Q: How does an antibody grip a surface where greasy leucine, isoleucine and phenylalanine side chains lie among threonines and charged groups? That is the problem posed by this eukaryotic ubiquitin-like domain-containing protein.

Target: MFPIFVKTLTGETLTIDVCADYDVEYIKEVIEEKLGIFVEQQRLIWAGREIFYGTICSQNIAKESTLHVIFRFRGGD

Starting antibody Fv, numbered sequentially along each chain: VH: EVQLVQSGGDLVQPGGSLRLSCAVSGFTFDSSLDTWVRQAPGRGLEWVSLINKDGSINYADSVKGRFTISRDNSKNTLYLQMNSLRVEDTAVYYCARLDVDYSTGDYRAYWGQGTLVTVSS VL: DIQMTQSPSALSASVGDRVTITCQASQDVFTLLNWYQQKPGKAPKLLIYDADILHTGVPSRFSGGGSGTDFTFTISSLQPEDIATYYCHQIWDSSWTFGQGTKVELK

Co-folded model of the target and the binder:
Amino acid sequence: MFPIFVKTLTGETLTIDVCADYDVEYIKEVIEEKLGIFVEQQRLIWAGREIFYGTICSQNIAKESTLHVIFRFRGGD
Amino acid sequence: EVQLVQSGGDLVQPGGSLRLSCAVSGFTFDSSLDTWVRQAPGRGLEWVSLINKDGSINYADSVKGRFTISRDNSKNTLYLQMNSLRVEDTAVYYCARLDVDYSTGDYRAYWGQGTLVTVSS
Amino acid sequence: DIQMTQSPSALSASVGDRVTITCQASQDVFTLLNWYQQKPGKAPKLLIYDADILHTGVPSRFSGGGSGTDFTFTISSLQPEDIATYYCHQIWDSSWTFGQGTKVELK
Repeated sequence: MFPIFVKTLTGETLTIDVCADYDVEYIKEVIEEKLGIFVEQQRLIWAGREIFYGTICSQNIAKESTLHVIFRFRGGD
Repeated sequence: EVQLVQSGGDLVQPGGSLRLSCAVSGFTFDSSLDTWVRQAPGRGLEWVSLINKDGSINYADSVKGRFTISRDNSKNTLYLQMNSLRVEDTAVYYCARLDVDYSTGDYRAYWGQGTLVTVSS
Repeated sequence: DIQMTQSPSALSASVGDRVTITCQASQDVFTLLNWYQQKPGKAPKLLIYDADILHTGVPSRFSGGGSGTDFTFTISSLQPEDIATYYCHQIWDSSWTFGQGTKVELK
């Protein structure tokens, strides 16, 4: 396992421990656990683009990488 | 209700210094950042600086090295220290707070009423 | 810096008209685009955040749309109290850039 970081627009930073073979959806599940924001309301941004699927490895997310999360609260779209 | 009360605007000479204050009161949501935005007379809005909840800071290129944003959490007050002032810094300065309520998804912006800074000889 | 370009810079319209303002970003800002209304001598007022979500208490005649680099702001039926300057504002990157503004006047 190794840490990665997820930063919100208001400057909050979460540390999430991951393995290279984890699905990137796991990141959203941890954010939901920590912040109470439904997975469906989260948009993960890595390397200047939104990511939807794949593994930590397949997305080239190395240890101590910083991702961004955007929350979209528009009621289920 | 969140309220932002500004003070510290004045007439100053070029090269001078001034400190703006923005006192924040009322309930805030789970996460917030504070920012300064200015508007020169007859001109559009220009972002100046922000300070995030975690204390990280960003400045517009036009003010880097001359302006310092800070926040005193014990007084719930945002500051902008302006040094080496230039005529082009003449503007109405607004403070603002952006709050997010993670439980409801509310994203809100609260603004101060603005304070005039005039830089002239 | 991400440049934000609004069109038009100014417009005149009659009460009841549909008004559309566009905003174009020089780089992808995803949906991190807000719309503000500013009346003379007043602080800006947030109308729309995250491209298309109405801020609490904003009349439903206001709407927003778009994502990425191309955004729209619409007043479905202009009212006299809507006379103001409107700004788009990206909050994606650290430059936090405003558009140059669109002045809306009564014809």

A: All structures and outcomes here are computed, and real binding may differ. Initially, heavy Tyr102 rests against target Leu35, Ile37 and Phe71, light Phe30 against target Gly48, and light Leu32 against target Leu9. Each design is compared with the reference, the best so far.

Q: What does heavy S31K, in CDR-H1, do?

A: It ranks lower. The serine only grazes target Glu12, and although lysine offers a complementary charge, the design has no reliable pose.

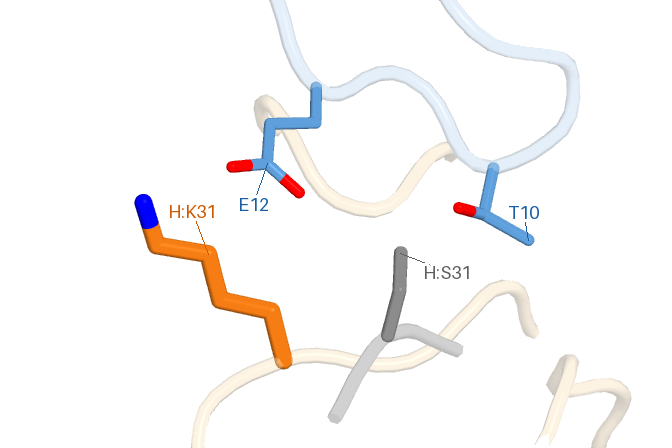
Heavy S31K overlaid on the earlier pose near target Thr10 and Glu12, with the old side chain gray, the new orange and target residues blue. Dashes in these pictures mark polar contacts in a single prediction; the text goes by what most predictions agree on, which may be fewer bonds.

Q: And heavy N52T and Y102S with light L32G?

A: That design ranks far worse, and its placement is uncertain. Heavy Asn52 hardly reaches target Gly11, but the other swaps strip away side chains that cover hydrophobic patches. That loss is a plausible cause, though no swap is isolated.

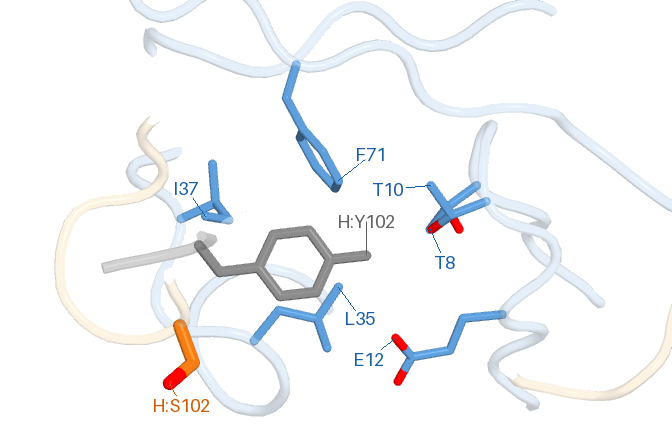
Heavy Y102S overlaid on the earlier pose near target Leu35, Ile37 and Phe71.

Q: What about heavy D54H in CDR-H2?

A: It is expected to reduce affinity. The aspartate merely brushes target Thr13, and histidine yields no dependable pose, so contacts leave this unexplained.

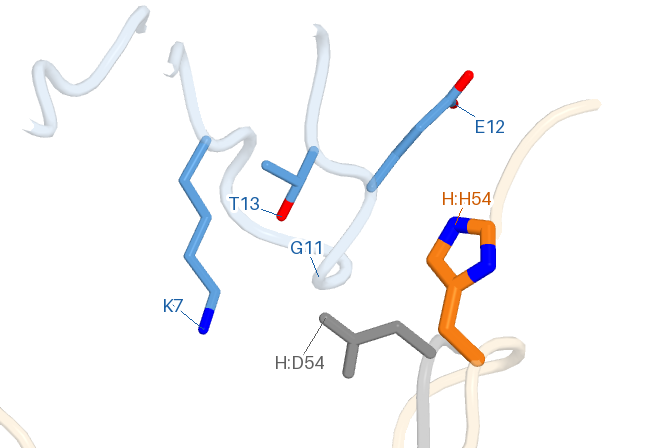
Heavy D54H overlaid on the earlier pose near target Gly11, Glu12 and Thr13.

Q: How does heavy Y102L, in CDR-H3, fare?

A: It ranks worse, without a trustworthy pose. Leucine is hydrophobic, but may lack the ring's reach across target Leu35, Ile37 and Phe71.

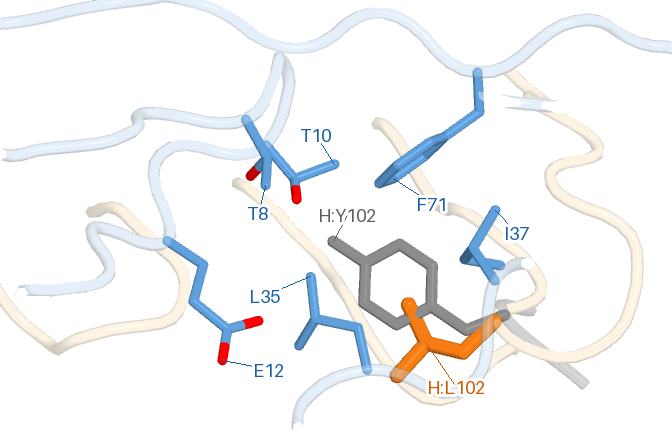
Heavy Y102L near target Leu35, Ile37 and Phe71.

Q: Suppose heavy D54H comes with light D50E?

A: The pair is predicted to be very damaging. Light Asp50, in CDR-L2, has no consistent contact to lose, and the uncertain pose offers no explanation. The start remains the reference.

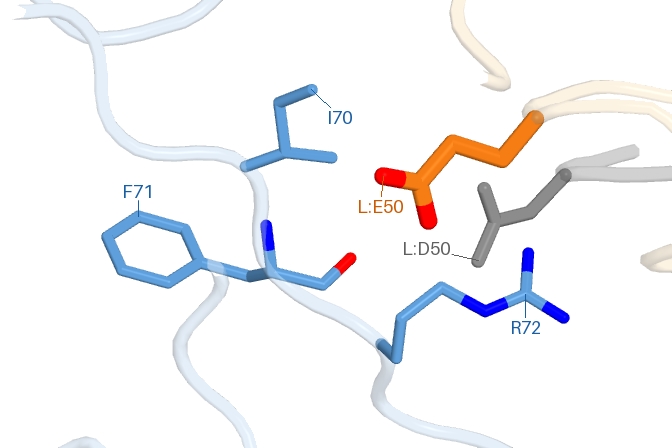
Light D50E near target Ile70, Phe71 and Arg72.

Q: What happens with heavy N52K and G105M?

A: This design ranks higher and becomes the reference. Heavy Lys52 lies against target Thr10 and Gly11. In CDR-H3, where glycine scarcely met target Phe73, Met105 contacts target Ile37, Phe71, Phe73 and Arg74, with a backbone-to-backbone hydrogen bond to the last.

The pose also shifts: heavy Lys53 forms a salt bridge with target Glu12, while heavy Val100 and Tyr107 reach target Phe73. Flexible, nonpolar methionine seems suited to this patch, but the credit belongs to the pair.

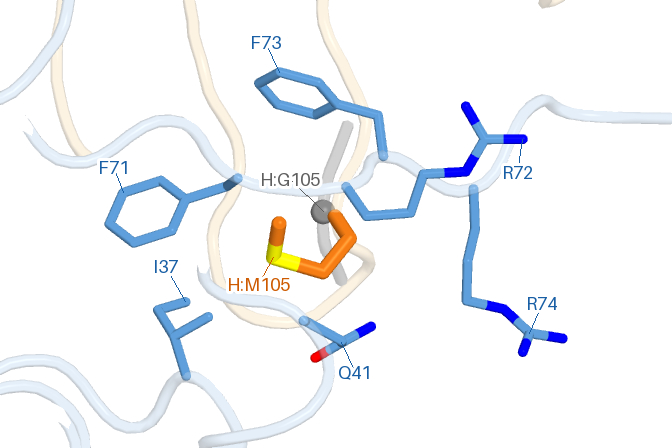
Heavy G105M near target Ile37, Phe71, Phe73 and Arg74.

Q: And heavy S31Y with light L32W?

A: They rank much lower, leaving no credible pose. In the reference, heavy Ser31 hydrogen-bonds to target Thr10 and Glu12, and light Leu32 sits against target Ile70. Either large ring might crowd its site.

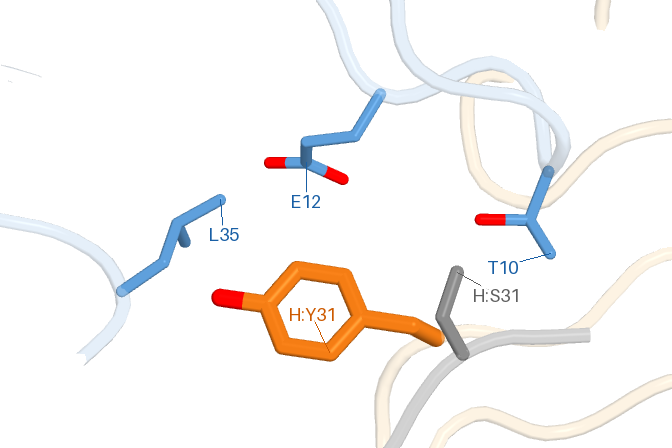
Heavy S31Y near target Thr10, Glu12 and Leu35.

Q: What does heavy L33M do in CDR-H1?

A: It is expected to enhance affinity and is carried forward. Leucine touches target Thr10, while methionine reaches Leu9 as well. The longer, unbranched chain probably covers this loop better, outweighing the lost hydrogen bond from heavy Ser31 to target Thr10.

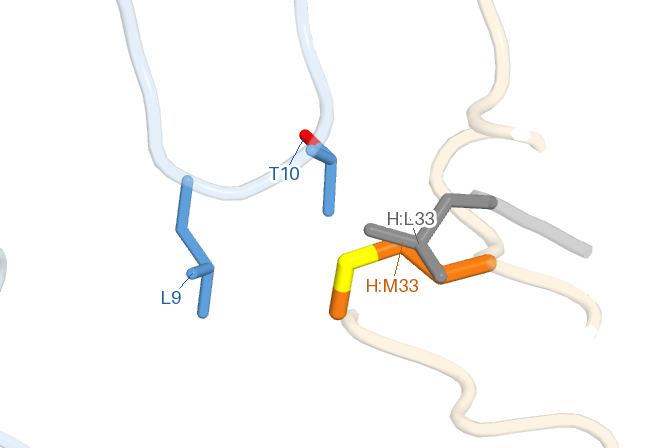
Heavy L33M near target Leu9 and Thr10.

Q: How about light W92Y in CDR-L3?

A: It ranks worse. Tryptophan spans target Ile45, His68 and Ile70, whereas tyrosine retains only Ile70, suggesting that one ring is too small. Light Phe30 also loses target Arg49, and light Ile91 loses target Leu9, although light Asp50 gains a hydrogen bond to target Phe73's backbone.

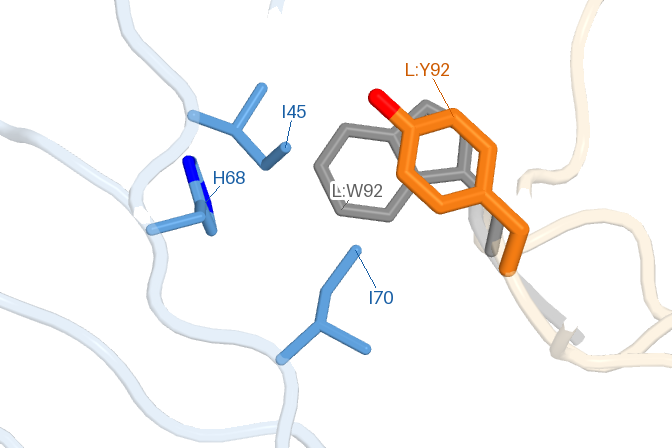
Light W92Y near target Ile45, His68 and Ile70.

Q: And heavy Y107W in CDR-H3?

A: It is predicted to be tolerated, ranking about level, so the reference stands. Tryptophan keeps tyrosine's contact with target Phe73 and adds Leu9, without evident benefit.

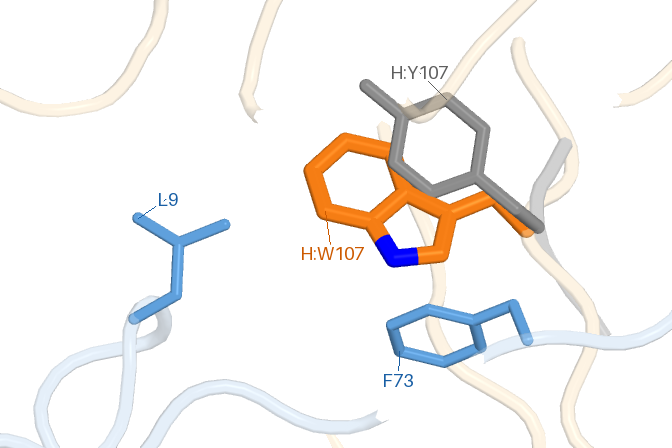
Heavy Y107W near target Leu9 and Phe73.

Q: What comes of light F30V and Y49N?

A: A large drop in affinity is expected. In CDR-L1, valine keeps target Ile45 and Ile70 but loses Arg49. At framework position 49, asparagine trades packing against target Phe73 for a hydrogen bond to its backbone. Light Ile53 loses target Phe73, and heavy Met105 loses target Phe71. New contacts from heavy Ser31 and Tyr102 apparently cannot offset the lost packing.

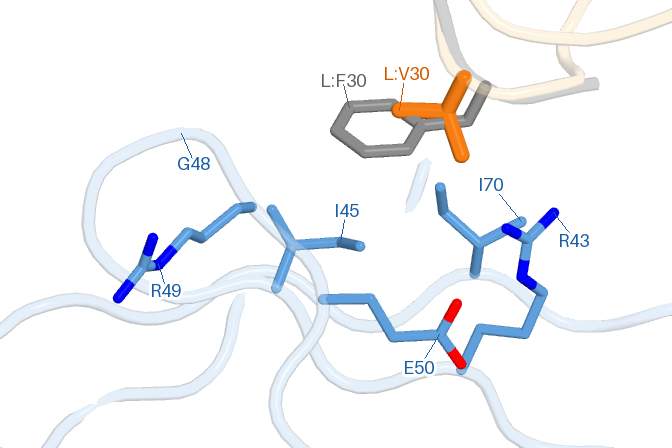
Light F30V near target Ile45, Arg49 and Ile70.

Q: What about light W92H?

A: It ranks far lower. The smaller, more polar histidine makes no lasting contact, giving up target Ile45, His68 and Ile70. Heavy-chain contacts rearrange too, with Ser31 losing target Glu12 and Met105 exchanging target Phe71 for Phe38. As with tyrosine, ring area seems to matter.

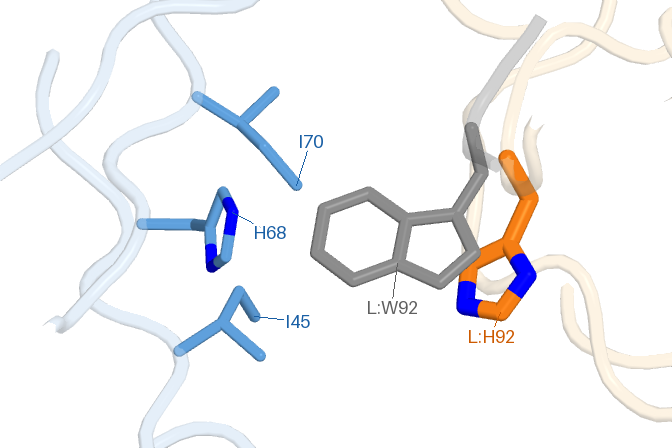
Light W92H near target Ile45, His68 and Ile70.

Q: And heavy S31I?

A: The ranking is essentially unchanged, and serine stays. Isoleucine still touches target Thr10 but cannot hydrogen-bond to Glu12, so that bond appears dispensable or offset by nonpolar packing.

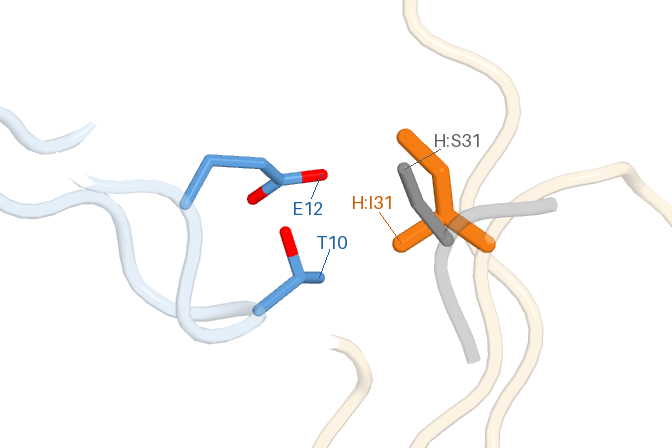
Heavy S31I near target Thr10 and Glu12.

Q: How do light Y49T and I91T fare?

A: They are predicted to be damaging. Light Thr49 loses tyrosine's hold on target Phe73, and light Thr91, in CDR-L3, only skims target Leu9, where isoleucine nestled. Heavy Val100 loses target Thr10, though light Ile53 gains target Arg72. Small polar side chains probably cover these greasy spots poorly.

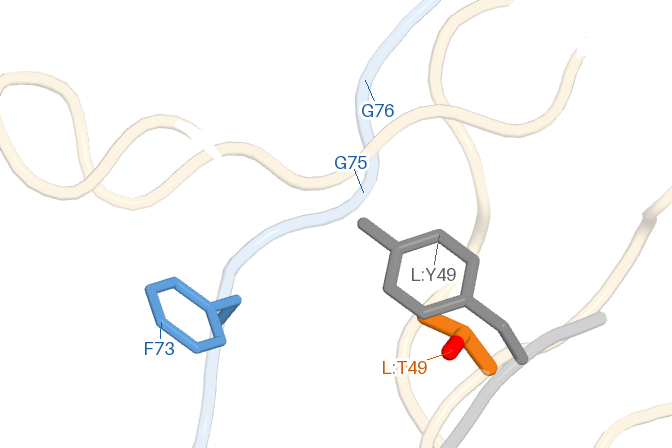
Light Y49T near target Phe73, Gly75 and Gly76.

Q: What about heavy S31K, K53S and Y107L together?

A: This design ranks better and becomes the reference. Heavy Lys31 packs against target Thr10 and Glu12, replacing serine's hydrogen bond to Glu12 with a salt bridge. Heavy Ser53 keeps the backbone-to-backbone bond with target Thr10 and adds hydrogen bonds to that backbone and to Glu12. Heavy Leu107 preserves the contact with target Phe73, while light Thr31 loses its hydrogen bond to target Arg43.

S31K alone ranks lower in the starting antibody, so its value may depend on the shifted pose or its companions. No single swap can take the credit.

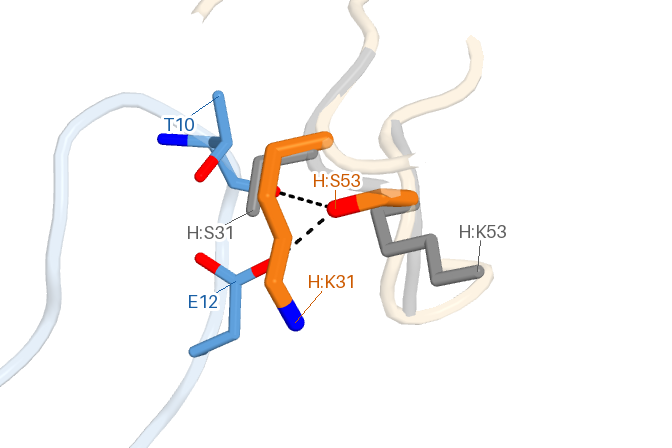
Heavy K53S and S31K near target Thr10 and Glu12.

Q: Which design is best overall?

A: That last one ranks far above the start, with a confidently predicted interface. It carries heavy S31K, L33M, N52K, K53S, G105M and Y107L, and an unchanged light chain.

Final sequence: VH: EVQLVQSGGDLVQPGGSLRLSCAVSGFTFDKSMDTWVRQAPGRGLEWVSLIKSDGSINYADSVKGRFTISRDNSKNTLYLQMNSLRVEDTAVYYCARLDVDYSTMDLRAYWGQGTLVTVSS VL: DIQMTQSPSALSASVGDRVTITCQASQDVFTLLNWYQQKPGKAPKLLIYDADILHTGVPSRFSGGGSGTDFTFTISSLQPEDIATYYCHQIWDSSWTFGQGTKVELK

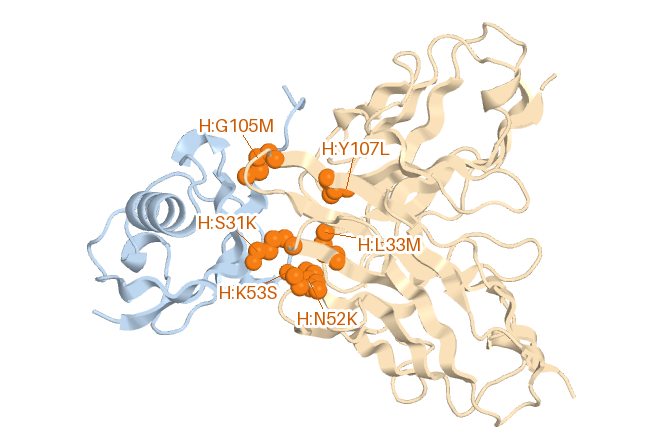
The whole final complex, with the target pale blue, the antibody pale orange and side chains differing from the start as orange spheres.

Q: What does this target want from a binder?

A: The predictions favor broad nonpolar coverage edged with polar bonds. Heavy Tyr102 and Met105 cover target Ile37 and Phe71, while heavy Met105, Val100 and Leu107 join light Tyr49 around target Phe73. Heavy 107 accepts several bulky hydrophobic side chains. Target Ile45, His68 and Ile70 suit tryptophan at light 92, with light Phe30 alongside.

Target Leu9 favors methionine at heavy 33, with light Leu32 and Ile91 also against it. Target Thr10 and Glu12 take hydrogen bonds and positive charge, supplied in the best combination by heavy Lys31, Lys52 and Ser53.

The predictions argue against shrinking light Trp92 or heavy Tyr102, against histidine at heavy 54, and against combinations that replace the light chain's hydrophobic contacts with small or polar side chains.